# Tuning a nanobody against a DUF1934 protein

The target was a DUF1934 domain-containing protein from Pseudomonas gingeri.

Target sequence: MSDVKNSKYEKSAPKAEGIMHGVIENRFIVDEKNFRADSVFRDARGTRITGVMLEGGIRHSVSFTLGNEHLPPGEYEFPGDKIGNIYYMVVMPAFPELIYKAERAKLTIRENTSKPYISGDLIFDTETLDSFHYQVRINIFEITGED

Starting nanobody, numbered sequentially rather than by an antibody scheme: EVQLQASGGGLVQAGGSLRLSCAASGRLSSNNIDAWFRQAPGKEREFVTAILVSDGSTSYTDSVKGRFTISRDNAKNTVYLEMNSLKPEDTAVYYCATIEFRPISPDAWIPLKMYWGQGTQVTVSS

Every structure and binding outcome here was computed, not measured in an experiment.

## Step 1: A50V

Applied to the starting design, our first parent, A50V was predicted to strongly disfavor binding. Ala50, in the binder's CDR2 loop, had rested against the target's Phe95. Valine adds two methyl groups close to the backbone, and the variant had no reliable docking position, suggesting little spare room beside that ring.

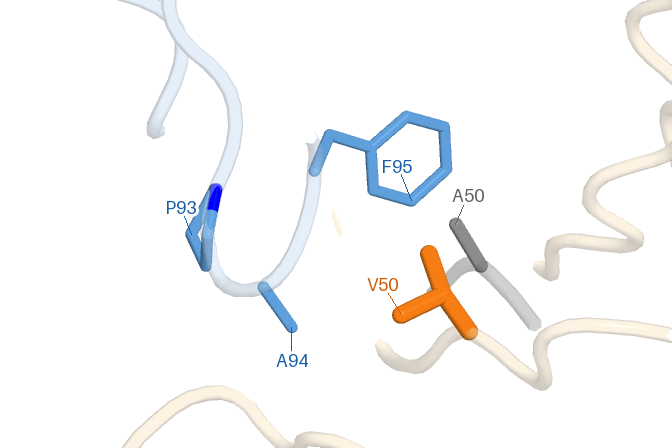
A50V beside target Pro93, Ala94 and Phe95, with the old side chain in gray, the new one in orange and target residues in blue. Dashes in these pictures mark polar contacts in a single prediction; the discussion ignores those that don't recur across predictions.

## Step 2: L112Y and K113I

The variant with L112Y and K113I was a far weaker predicted binder than the parent. In CDR3, Leu112 had grazed target Asp130, Ser131 and Phe132, while Lys113 lay against Asp130 and Phe132. No convincing complex emerged afterward. Removing a positive charge beside an aspartate may have hurt, as may tyrosine's bulk, but the two effects could not be separated.

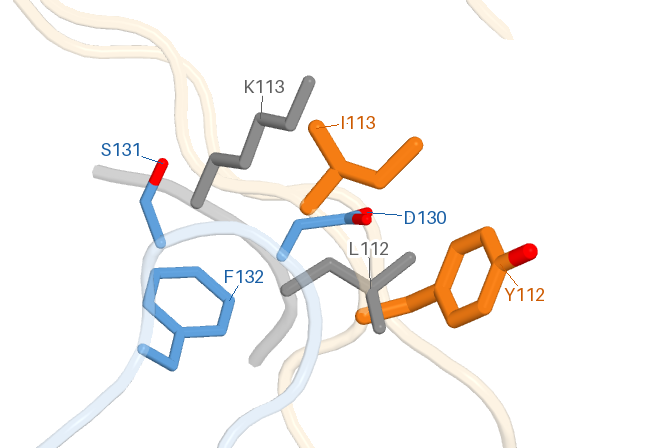
L112Y and K113I with target Asp130, Ser131 and Phe132.

## Step 3: W109E

As a result of W109E, much of the predicted affinity was lost. Trp109 in CDR3 had covered target Pro96 and Leu98, and its backbone had hydrogen-bonded to the backbone of target Glu97 and Ile99, as neighboring strands do. The variant could not be placed with confidence. Glutamate probably removed hydrophobic cover while bringing a negative charge near Glu97.

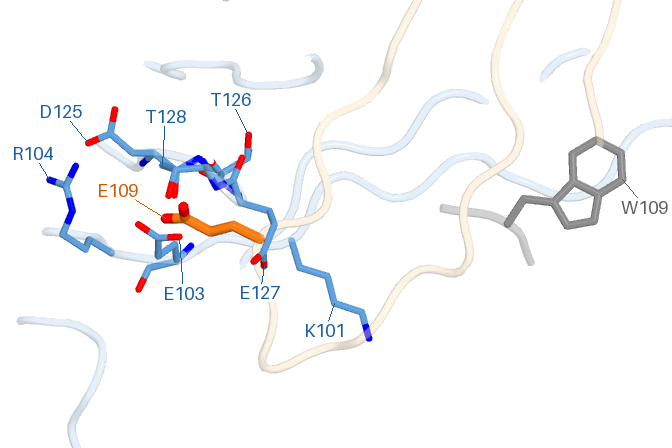
W109E laid onto the parent's pose, with target residues including Lys101, Glu103, Arg104 and Glu127.

## Step 4: W109M

When W109M was modeled, the complex was destabilized, though less severely than with glutamate. Methionine is hydrophobic, which should better suit target Pro96 and Leu98, yet the binding mode was again uncertain. Hydrophobicity alone seemed insufficient, perhaps because such a flexible chain is costly to hold still.

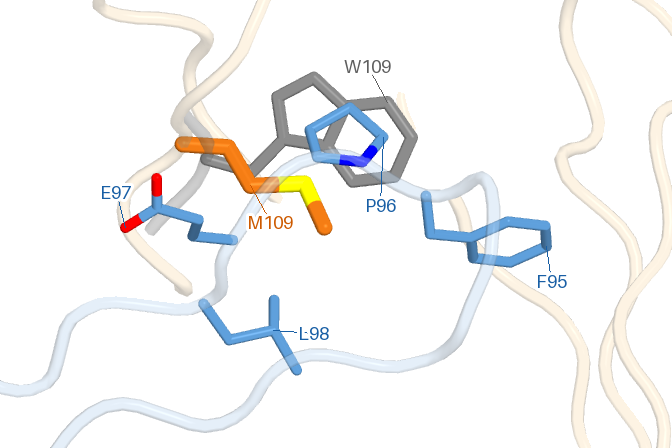
W109M with target Phe95, Pro96, Glu97 and Leu98.

## Step 5: P111W and M114L

Together, P111W and M114L disfavored binding in the prediction. In CDR3, Pro111 had nestled among target Leu98, Tyr100 and Phe132, and Met114 had also leaned on Phe132. The variant found no dependable fit. Tryptophan may have been too large for the proline's niche, although the leucine could also have contributed.

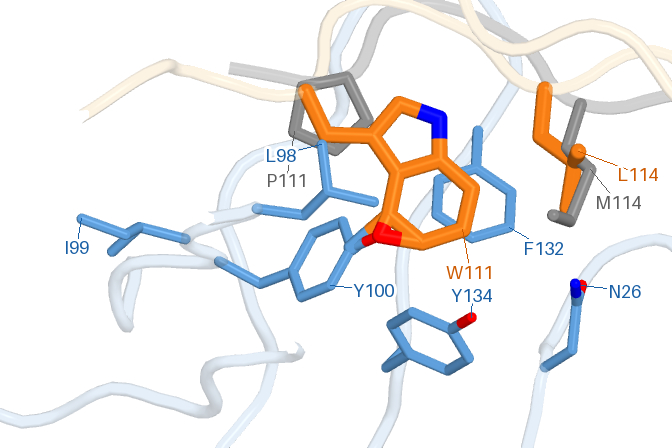
P111W and M114L with target residues including Leu98, Tyr100, Phe132 and Tyr134.

## Step 6: A50I

The A50I variant was computed to be a much weaker binder than the parent. Alanine's contact with target Phe95 gave way to a poorly defined complex. Isoleucine, like valine, branches right beside the backbone, so the result strengthened the inference that binder position 50 needs a small side chain.

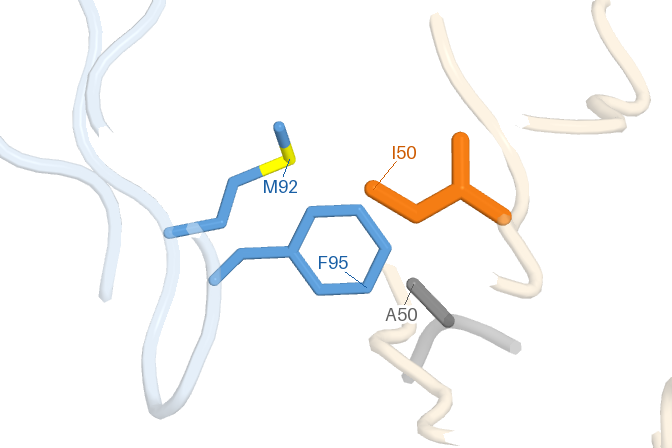
A50I with target Met92 and Phe95.

## Step 7: L112D

With L112D, predicted affinity was lost. The binder's Leu112 had only brushed the target loop from Asp130 to Phe132, but replacing it left the docking unresolved. Repulsion between the new aspartate and target Asp130 is a plausible cause: even a lightly engaged position can be sensitive to charge.

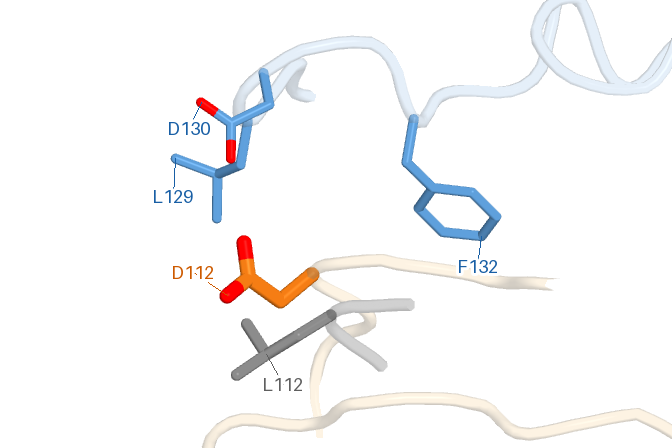
L112D with target Leu129, Asp130 and Phe132.

## Step 8: S59P

Modeling S59P greatly destabilized the complex. Ser59 in CDR2 had hydrogen-bonded to the backbone of target Pro93 and sat against Phe95. Proline has no hydrogen-bond donor and restricts the backbone's shape, and either property could explain why no clear binding mode remained.

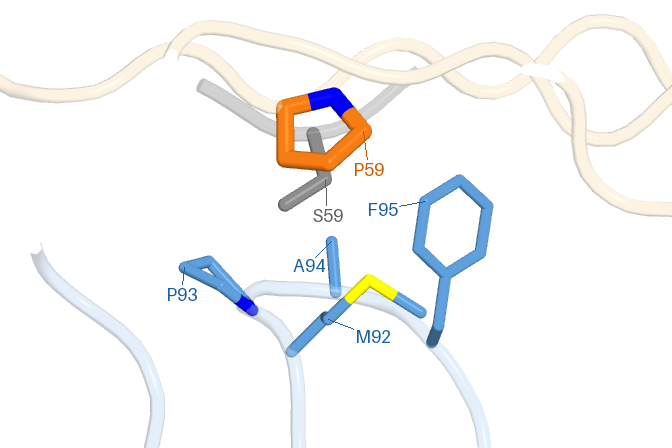
S59P with target Met92, Pro93, Ala94 and Phe95.

## Step 9: P111L

Applied to the parent, P111L was predicted to disfavor binding. Leucine is chemically compatible with target Leu98, Tyr100 and Phe132, the proline's partners, yet the variant lacked a trustworthy placement. Proline's compact ring, or the way it shapes CDR3, probably mattered more than added hydrophobic surface.

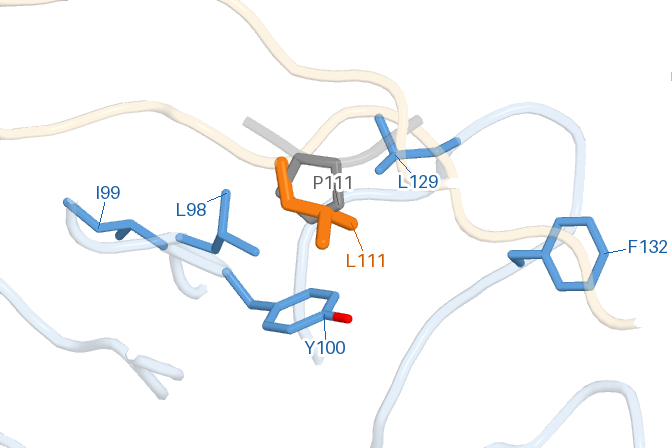
P111L with target residues including Leu98, Tyr100, Leu129 and Phe132.

## Step 10: L52A

The L52A variant was a weaker binder than the parent in the model. Leu52 was another CDR2 residue pressed against target Phe95, and trimming it left the nanobody's position in doubt. Alanine was likely too short to reach the ring. The same target residue thus seemed to need reach from binder position 52 and clearance at position 50.

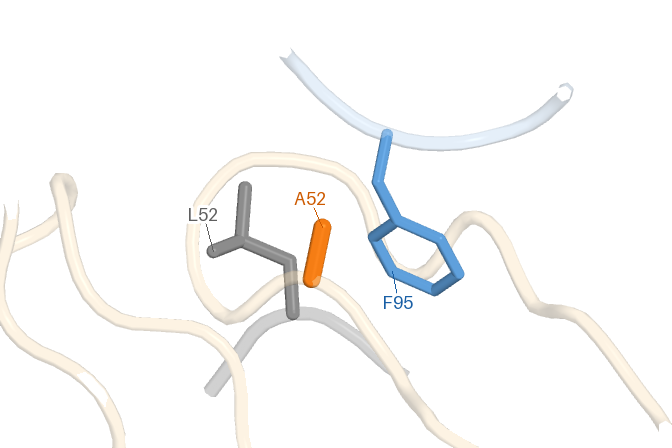
L52A with target Phe95.

## Step 11: I110P

I110P brought a large loss of computed affinity. The binder's Ile110 had made only glancing contact with target Ile99, which hardly explains why the variant would not dock reliably. It does, however, adjoin binder Trp109 in CDR3, so a proline here may have distorted that residue's backbone pairing with the target.

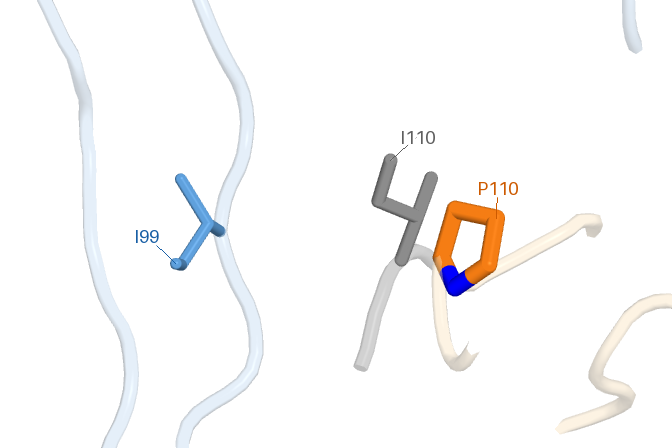
I110P laid onto the parent's pose, with target Ile99.

## Step 12: I99T

When I99T was modeled, the complex was stabilized, and this variant became the parent. The binder's Ile99, in CDR3, had skimmed target Leu98 and Phe132, whereas the smaller, more polar threonine made no consistent target contact.

Other contacts shifted. Binder Ile33 and Phe101 gained contact with target Leu98, while binder Pro111 lost it. Binder Ser59 settled against target Met92 and gave up its hydrogen bond to Pro93. The benefit was probably indirect, with threonine letting the loops seat differently.

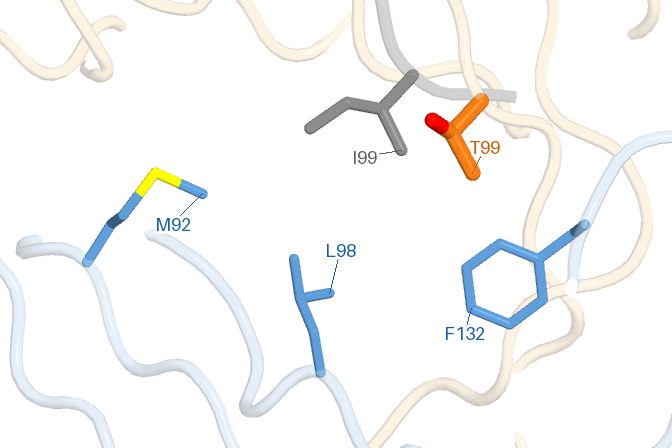
I99T with target Met92, Leu98 and Phe132.

## Step 13: T58P and F101S

On the new parent, T58P and F101S strongly disfavored predicted binding. Thr58 in CDR2 had lain at the fringe of target Pro93 and Phe95, and Phe101 in CDR3 had just gained its contact with target Leu98. The pair yielded no well-defined complex. Proline may have bent CDR2, serine may have given up useful hydrophobic contact, or both.

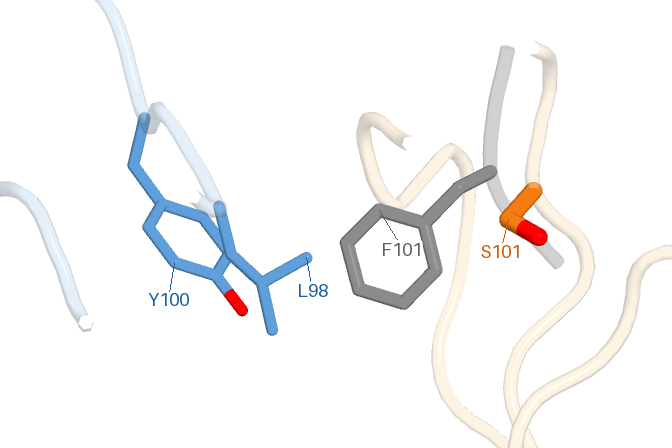
F101S laid onto the parent's pose, with target Leu98 and Tyr100.

## Step 14: S57R

The S57R variant was a stronger predicted binder than the parent, and the replacement was carried forward with I99T. Ser57 in CDR2 had scarcely reached target Ala94 and Phe95. Arginine formed a hydrogen bond to the backbone of Ala94, and binder Ala50 gained contact with target Met92. Arginine's length probably helped, since this stretch of the target has nonpolar side chains and offers hydrogen bonds mainly through its backbone.

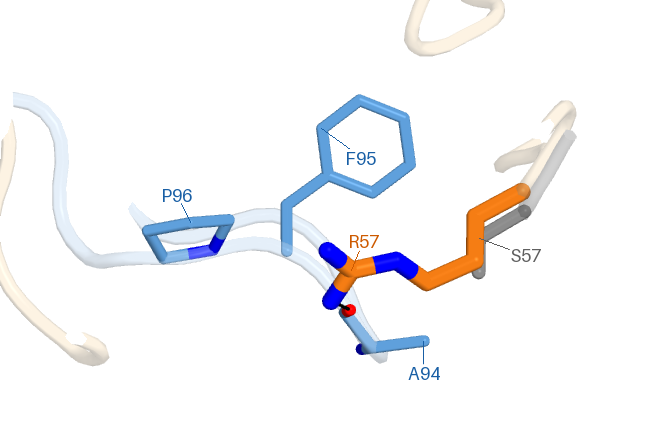
S57R with target Ala94, Phe95 and Pro96.

## Step 15: A108L and W109L

As a result of A108L and W109L, predicted affinity was gained, and both joined the parent. In CDR3, Ala108 had hardly met target Pro96, Glu97 and Ile99, whereas Leu108 lay against Glu97 and Ile99. Binder Leu109 kept the backbone hydrogen bonds to those two residues and contacted target Pro96 and Leu98, where the parent's tryptophan had by now rested only on Pro96.

Elsewhere, binder Leu52 and Arg57 gained contact with target Pro96, and Ser59 recovered its hydrogen bond to target Pro93. Arg57 lost its bond to target Ala94, while binder Ala50 and Phe101 parted from target Met92 and Leu98, respectively. Two leucines may cover this strand better than alanine and tryptophan did, but neither replacement was tested alone.

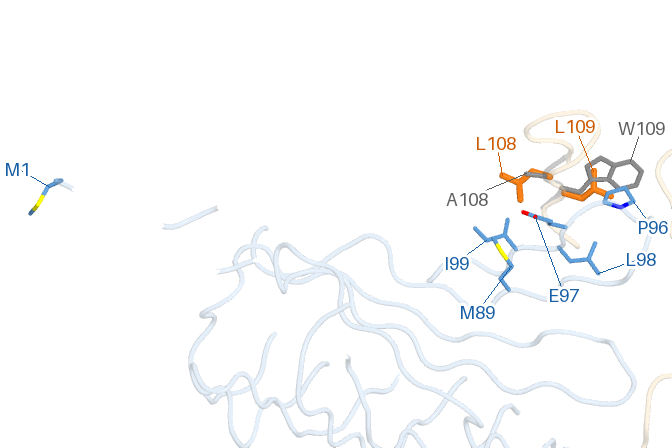
A108L and W109L with target residues including Pro96, Glu97, Leu98 and Ile99.

## Step 16: R57D and L109Y

When R57D and L109Y were modeled, the complex was severely destabilized. Binder Arg57 and Leu109 had both touched target Pro96, with Leu109 also contacting Leu98 and pairing with the target strand. No credible arrangement replaced this one. Aspartate shortens the side chain and reverses its charge, while tyrosine adds a rigid ring with a polar tip, and either could have been responsible.

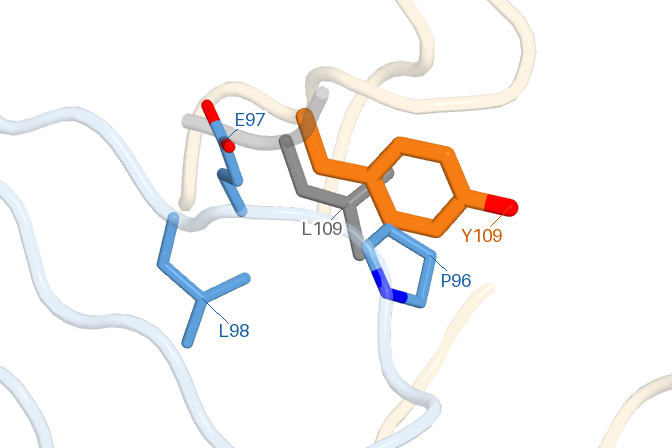
L109Y with target Pro96, Glu97 and Leu98.

## Step 17: I33F and R57N

Applied together, I33F and R57N were predicted to heavily disfavor binding. Ile33 in CDR1 had been tucked against target Phe95 and Leu98, and binder Arg57 against target Pro96. The variant's placement was too uncertain to interpret. Phenylalanine may have crowded the patch, or asparagine may have lacked arginine's reach. Both steps that removed Arg57 fared badly, but each included a second replacement.

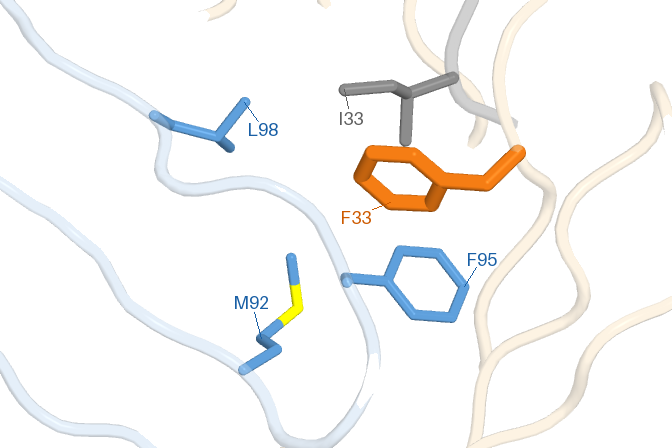
I33F with target Met92, Phe95 and Leu98.

## Step 18: L28T

The L28T variant was computed to be a stronger binder than the parent and was kept. Neither leucine nor threonine at this CDR1 position made lasting contact with the target, so the contacts do not explain the gain.

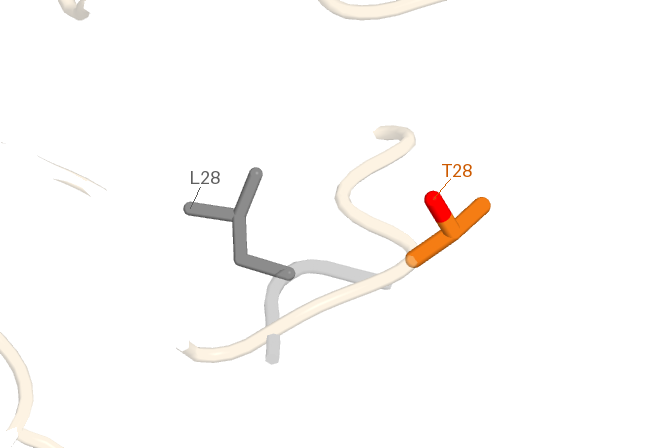
L28T, with no target residue close enough to be drawn.

## The final design

The best design carried L28T, S57R, I99T, A108L and W109L. It was predicted to bind far better than the starting nanobody, with a confidently modeled interface.

Final sequence: EVQLQASGGGLVQAGGSLRLSCAASGRTSSNNIDAWFRQAPGKEREFVTAILVSDGRTSYTDSVKGRFTISRDNAKNTVYLEMNSLKPEDTAVYYCATTEFRPISPDLLIPLKMYWGQGTQVTVSS

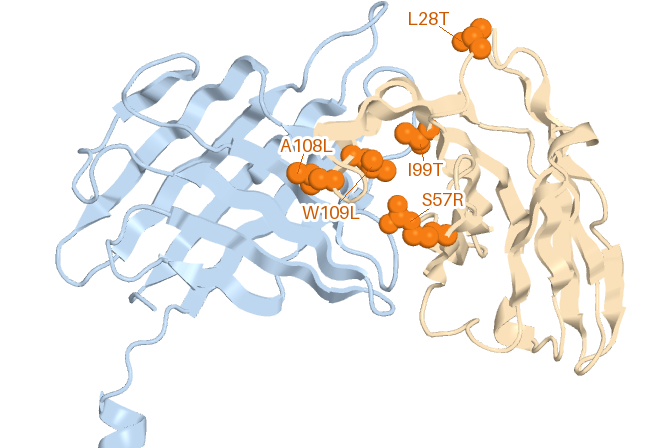
The whole final complex, with the target in pale blue, the binder in pale orange and side chains that differ from the start as orange spheres.

## What this target wants from a binder

The predictions favor closely fitted hydrophobic cover over the target's Met92 to Tyr100 stretch. Around target Phe95, that means a small Ala50, aliphatic Ile33 and Leu52, and a Ser59 able to hydrogen-bond to the backbone of target Pro93. A long Arg57 is favored beside target Pro96.

In CDR3, they favor backbone pairing from Asp107 and Leu109 to the target strand at Glu97 and Ile99, with the Leu108 and Leu109 pair covering nearby side chains. A compact Pro111 suits target Leu98 and Tyr100, while binder Leu112 and Lys113 meet the target loop from Leu129 to Phe132.

The final model also placed binder Phe47 against target Ile58 and Met92, with salt bridges from binder Glu44, Arg45 and Arg102 to target Lys33, Asp31 and Glu127, respectively. No step tested those positions.

On the binder, the predictions argue against branched side chains at 50, shortening Leu52, enlarging Pro111, acidic residues at 109 or 112, and proline at 59 or 110. They also favor threonine at 28 and 99, so positions without steady target contact deserve attention too.